The target is a CPXCG motif-containing cysteine-rich protein from the Alteromonas/Salinimonas group.

Target sequence: MNANEQHEYMCPHCNHINEIEHDCIRNMYKEQYTKCSECGANLEIVPADGIGDQINLVVSVAAPDNAIS

Starting minibinder: QSLYRRVLKLFRKNGKSIHERAFDEYKKTGEKIVEIIATLPDSGEVVNIRAEMIDEPNLTLKFYINLKGLRVEIMMTLMKSGTWSTPARRLPN

A model of the two together, with the target as the first chain:
């Protein structure tokens, strides 16, 4: 294992549990975009504070035409 | 002016965040429903939050938030990996 941390998040559209590498979410409160591996929904992921030193991934469905806003 | 972006300010640490306050109160009292009045750190906006602790099948903090007449429900669930997941839905403006 190359010491890459994986973080789980639930798709808000289909409830599928997805994973994202820690390197993709290092910038707290900086939105990242990905697709759900199951339903293909475009997702916006914002890393936020969890409890203690844990990470909370706030995930919403991103509209395709809202990539700029 | 996404509703979820307004909510994200409540999870930012500037002191003790709303989720830590809710969890601490739950640990202290054992009550599964906690009411919190919080001030957004960036705007000074006052929000009323009802937090509910659900511990099966996964530990979940469910927040009922009133933001200037908008009522928001969000869930913050502890995944097996130790990461919290908060599925949020954008509401029509």

All structures and outcomes here come from computational predictions, and none has been measured.

K13->Y + T86->E + R90->F ranks far worse than the starting design, which remains the baseline. In the starting binder, helix residue K13 touches target D49 and G52, and R90 forms a salt bridge with target E44. T86, on the binder's fifth strand, hydrogen-bonds to target N56 and pairs backbones with L57 and V59. The mutant cannot be placed reliably on the target, so disruption at any of these sites could be responsible.

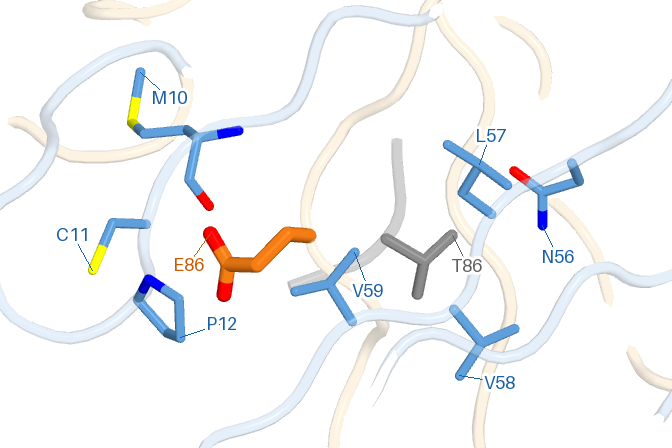
T86->E near target N56, L57, V58 and V59, with the old side chain gray, the new one orange and target residues blue. Dashes in these pictures mark polar contacts in a single prediction; the text counts only contacts that most of the models share.

With K28->R + N48->T + P87->A, predicted binding is much stronger, and this mutant becomes the baseline. Binder positions 28 and 48 have no lasting contact with the target before or after, and A87 rests against target P12 as the proline did. The contacts do not explain the gain. Proline lacks a backbone NH and fits poorly in most strands, so removing it may help the binder's fifth strand, though that change is not tested alone.

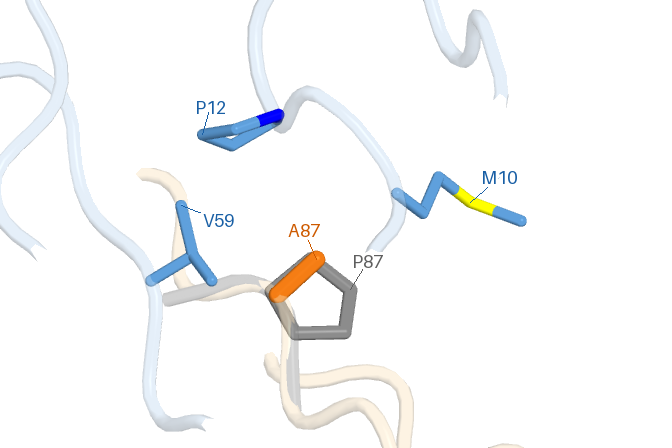
P87->A beside target M10, P12 and V59.

F11->Q + M75->F + T83->R comes out far behind in the prediction. Binder F11 only grazes target N56, and M75 makes no consistent contact. T83 is more involved, hydrogen-bonding to target H7 and nestling against H7, I55 and L57. A long, charged arginine may not fit there, but the model finds no dependable arrangement in which to check.

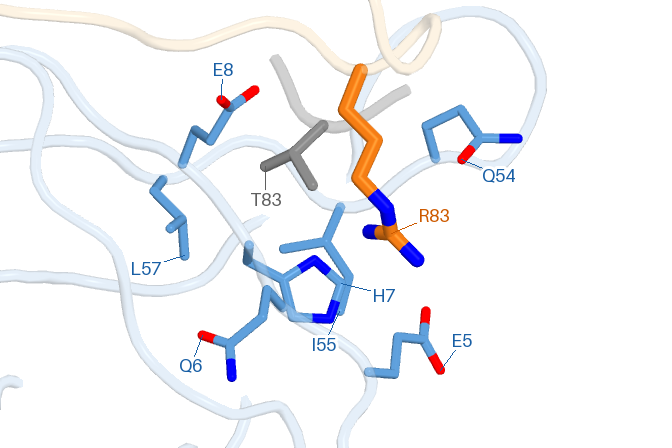
T83->R laid onto the earlier design's pose, near target H7, I55 and L57.

F11->T alone ranks worse than the baseline. The light touch on target N56 disappears, and elsewhere on the helix, binder R5 loses its salt bridge to target E44 while binder Y4 picks up target V58. Replacing a large ring with a small, beta-branched side chain may alter how the helix sits.

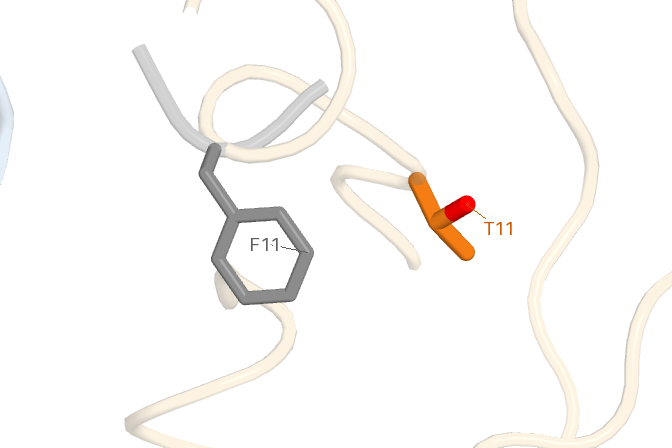
F11->T, with the old binder laid onto the new pose and no target residue close enough to draw.

L8->M + A87->S + A88->I is expected to reduce affinity. Binder M8 and I88 both gain packing against target V58, S87 stays on target P12, and position 88 keeps its backbone bond to target V59. However, the salt bridge from binder R5 to target E44 is lost again. The added hydrophobic contact apparently does not make up for what the changes disturb.

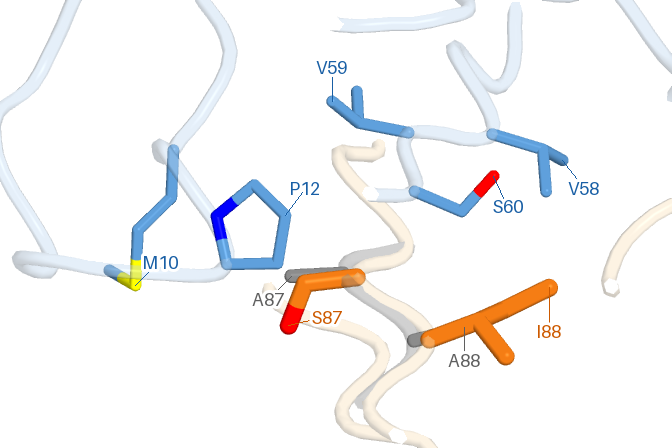
A88->I and A87->S near target P12, V58 and V59.

For M79->Y + W84->T + S85->L, predicted binding is far weaker. In the baseline, M79 on the binder's fourth strand lies against target E8 and I17. W84 covers target I51 and N56 while pairing backbones with I55 and L57, and S85 hydrogen-bonds to the backbone of target M10. Threonine cannot cover the area of a tryptophan, and leucine has no hydroxyl. Either could help explain why no convincing complex emerges.

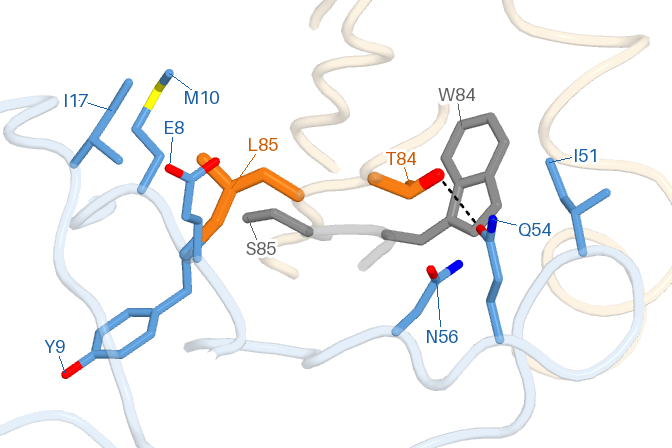
W84->T and S85->L among target Y9, M10, I51 and N56.

M76->I comes out behind in the prediction. The methionine, on the binder's fourth strand, brushes target I51 and N56, and the shorter, branched isoleucine no longer reliably reaches them. Binder S81 gains a hydrogen bond to target E8, but that is not enough. Methionine's reach or flexibility may matter more than its faint contacts suggest.

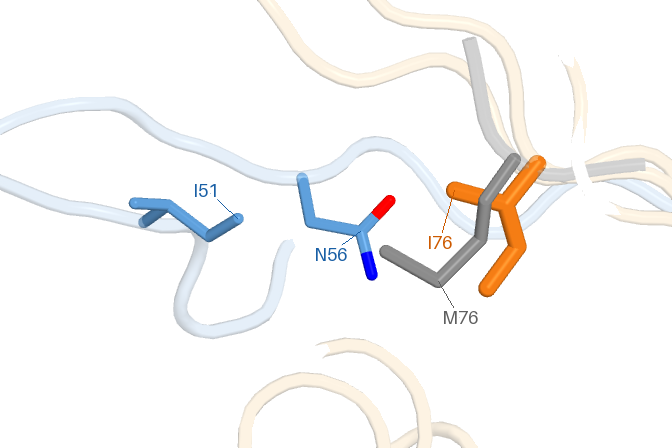
M76->I near target I51 and N56.

R12->Y + A87->S + A88->R ranks much worse, and its position on the target is uncertain. The changes remove a helix arginine that leans on target V46 and put a polar serine where the binder meets target P12. They also add a bulky, charged side chain where the binder's strand pairs with target V59. Crowding there is plausible, but the effects cannot be separated.

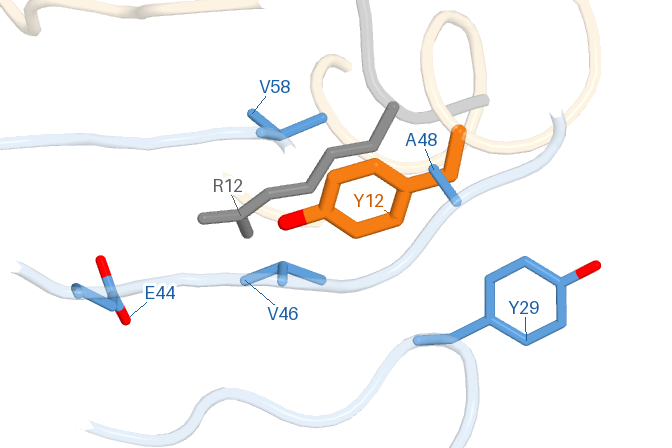
R12->Y near target E44, V46 and V58.

T83->L + T86->E + R90->I is expected to reduce affinity sharply. Binder R90 now hardly touches the target, whereas T83 and T86 hydrogen-bond to target H7 and N56. Threonine suits a strand and offers both a hydroxyl and a methyl group, a combination neither replacement has. As with the earlier mutant carrying T86->E, no trustworthy complex is predicted, which casts suspicion on that glutamate without isolating it.

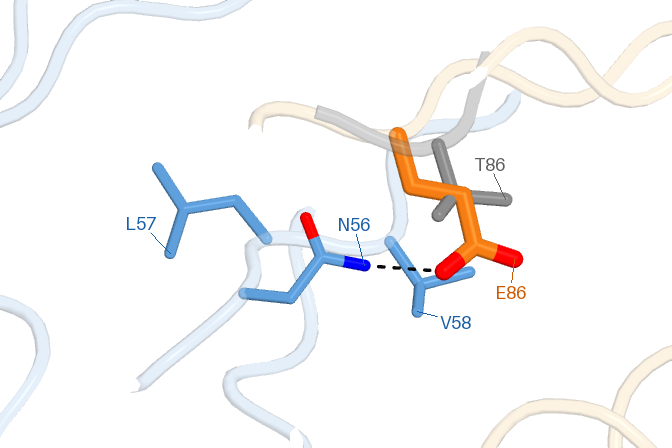
T86->E beside target N56, L57 and V58.

D24->E comes out ahead in the prediction and is carried forward as the baseline. Neither side chain at this helix position makes steady contact with the target. Elsewhere, binder L8 settles against target S60, binder A87 reaches target M10, and binder S81 hydrogen-bonds to target E8. Glutamate favors helices more than aspartate does, so the benefit may come indirectly from a steadier binder.

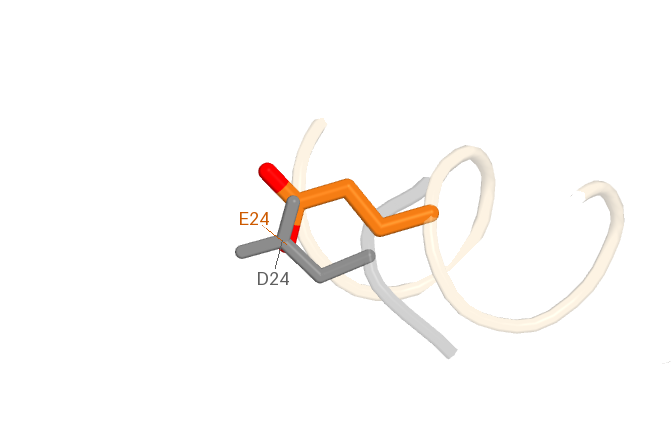
D24->E, with no target residue close enough to draw.

Predicted binding is much weaker for R12->K + M79->L + K80->N. In the new baseline, R12 forms a salt bridge with target E44 and lies across V46 and V58, while M79 spans target E8, Y9, M10 and I17. Binder K80, in a loop, only skims target E8. Lysine keeps the charge and leucine the hydrophobic character, yet the mutant has no reliable placement, hinting that side-chain shape matters too.

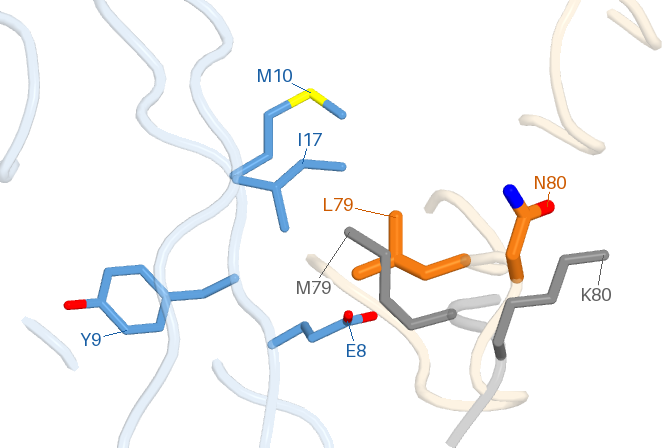
M79->L and K80->N near target E8, Y9, M10 and I17.

K16->A + M79->D + T83->I falls far behind in the prediction. Binder A16 still touches target G50 and I51, and I83 packs against target H7 and L57 but cannot make threonine's hydrogen bond. D79 gives up nearly all of methionine's broad contact. The bonds from binder S81 to target E8 and binder S85 to target M10 also go, suggesting a looser hold on this target strand.

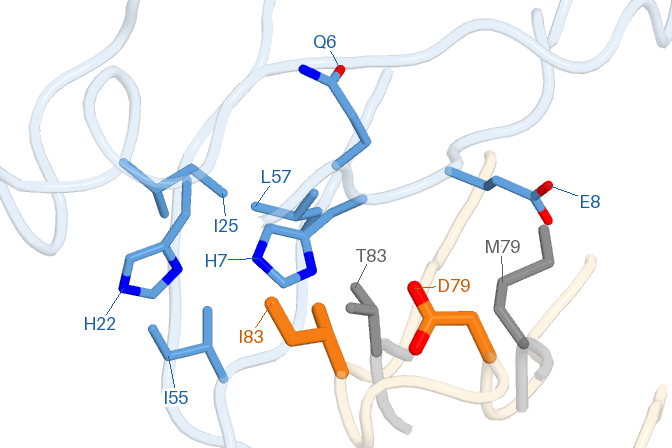
T83->I and M79->D near target H7, E8, I55 and L57.

M75->Q + M79->D + W84->F also ranks far worse. Binder Q75 packs against target M10, and F84 keeps the backbone pairing but loses contact with target G50. D79 hydrogen-bonds to the backbone of target E8, yet this brings two negative charges close together, and the packing on target Y9, M10 and I17 is gone. An acid looks poorly suited to this spot, though the other changes may contribute.

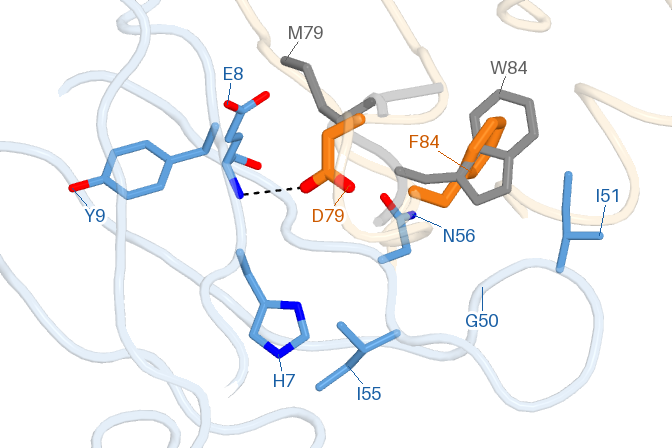
W84->F and M79->D near target E8, G50, I51 and N56.

L8->N + T86->V + A88->S is expected to reduce affinity greatly, and the model cannot settle on a complex. Valine is about the size of binder T86 but lacks the hydroxyl to hydrogen-bond with target N56. The other changes make the binder more polar beside target S60 and V59. The cost could come from any of them.

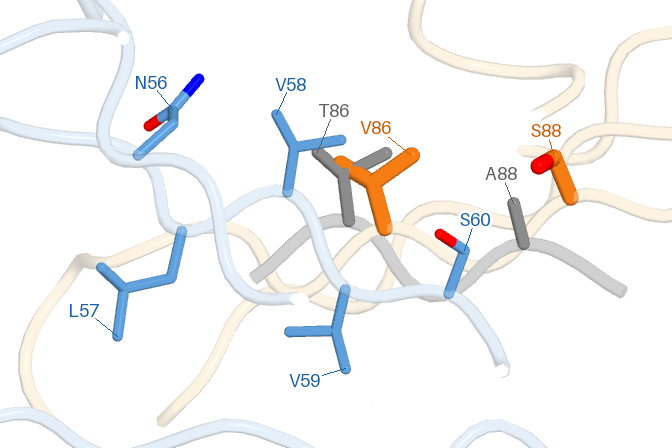
T86->V and A88->S along target N56 through S60.

K13->R leaves predicted binding weaker. The lysine on the binder's helix has no stable target contact by now, and arginine only brushes target Y29 and D49. Meanwhile, binder K16 loses target I51, binder M79 loses target Y9, and binder S81 loses its bond to target E8. The larger charged group may nudge the binder away from a better fit.

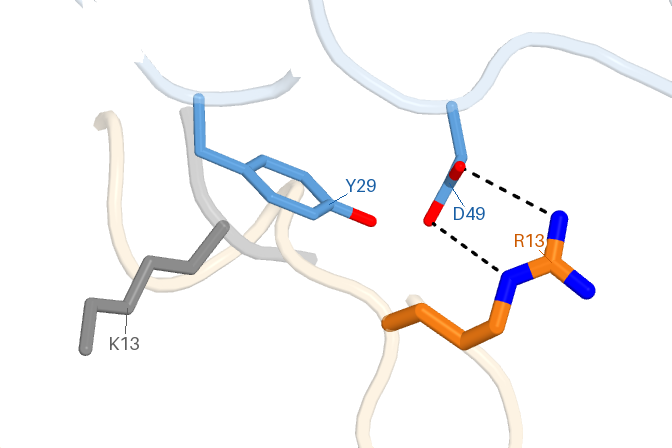
K13->R near target Y29 and D49, with the old binder laid onto the new pose.

G30->K + M79->L + W84->F ranks far below the baseline. Binder position 30, in a loop, stays clear of the target. L79 keeps only target E8 from methionine's contacts, and F84 merely grazes target N56, losing both the packing on G50 and I51 and the backbone pairing with I55 and L57. Being hydrophobic seems insufficient at these positions, where the original residues reach further.

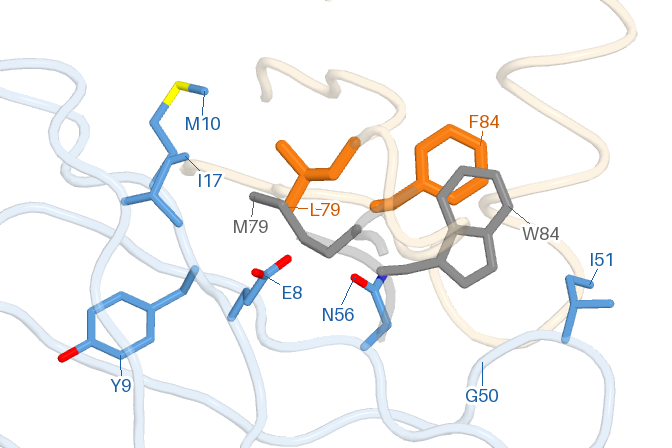
W84->F and M79->L among target E8, Y9, M10, I17, I51 and N56.

S81->V + A88->G + R89->Q comes out far behind in the prediction. In the binder's loop, V81 loses serine's hydrogen bond to target E8. G88 keeps the backbone bond to target V59, though neighboring binder A87 slips off target M10. Position 89 has only faint contacts either way. The missing hydroxyl and a more flexible strand are both plausible causes.

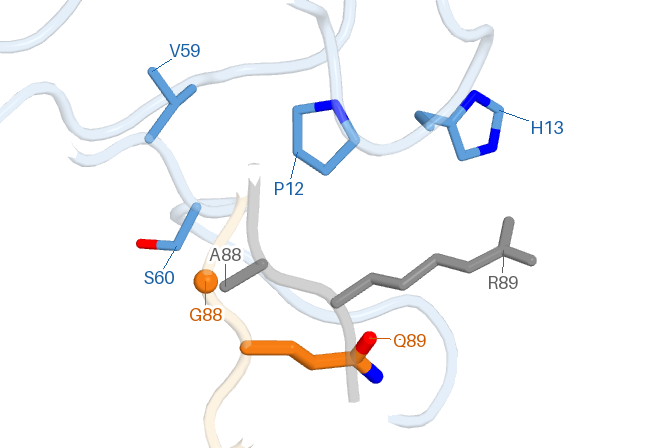
A88->G and R89->Q near target P12, H13, V59 and S60.

H19->F + E20->K + I37->T is expected to enhance affinity and becomes the baseline. On the binder's helix, H19 has no steady contact and E20 scarcely reaches target I51, whereas F19 and K20 both pack against it. Binder W84 adds a hydrogen bond to the backbone of the same isoleucine, and position 37 remains out of contact. An aromatic ring and lysine's long carbon chain suit this hydrophobic residue, though no single change can be credited.

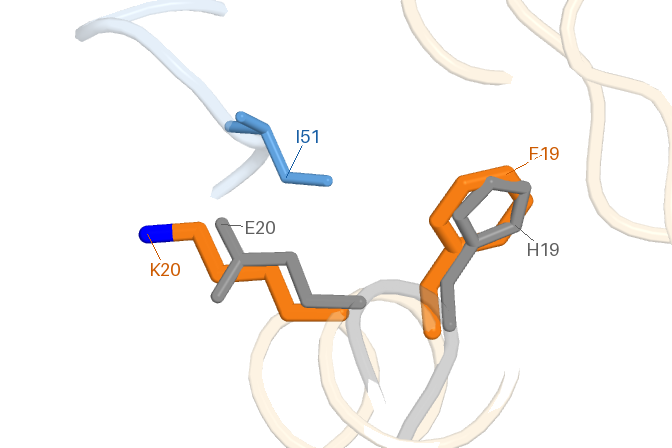
E20->K and H19->F beside target I51.

That mutant is the best design overall, ranking far better than the start with a confidently predicted interface. It carries H19->F + E20->K + D24->E + K28->R + I37->T + N48->T + P87->A.

Final sequence: QSLYRRVLKLFRKNGKSIFKRAFEEYKRTGEKIVEITATLPDSGEVVTIRAEMIDEPNLTLKFYINLKGLRVEIMMTLMKSGTWSTAARRLPN

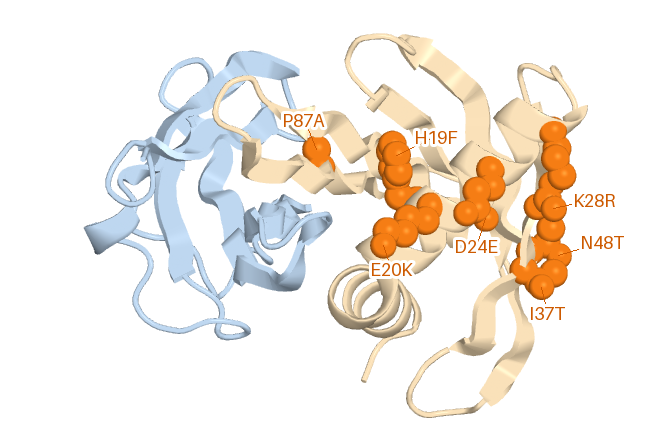
The final complex, with the target pale blue, the binder pale orange and side chains that differ from the start shown as orange spheres.

The predictions favor a binder whose strand, at positions 84 to 88, pairs with the backbone of target I55, L57 and V59. Along that strand, they favor tryptophan at 84 to cover target G50, I51 and N56, and alanines at 87 and 88. Small hydroxyl side chains supply hydrogen bonds: binder S81 to target E8, T83 to H7, S85 to the M10 backbone and T86 to N56. Binder position 79 appears to need a long, flexible hydrophobic residue like methionine to span target E8, Y9, M10 and I17.

On the binder's helix, the favored design has R5 and R12 pairing with target E44, L8 against target S60, and K16, F19 and K20 gathered around target I51. Glutamate ranks above aspartate at binder position 24, even without touching the target.

The predictions argue against acids at binder positions 79 and 86, a smaller residue at 84, and removing the hydroxyls in and beside the pairing strand, although this evidence comes from combined changes. F11->T, M76->I and K13->R each rank worse alone, so even binder residues with little target contact are not free to vary.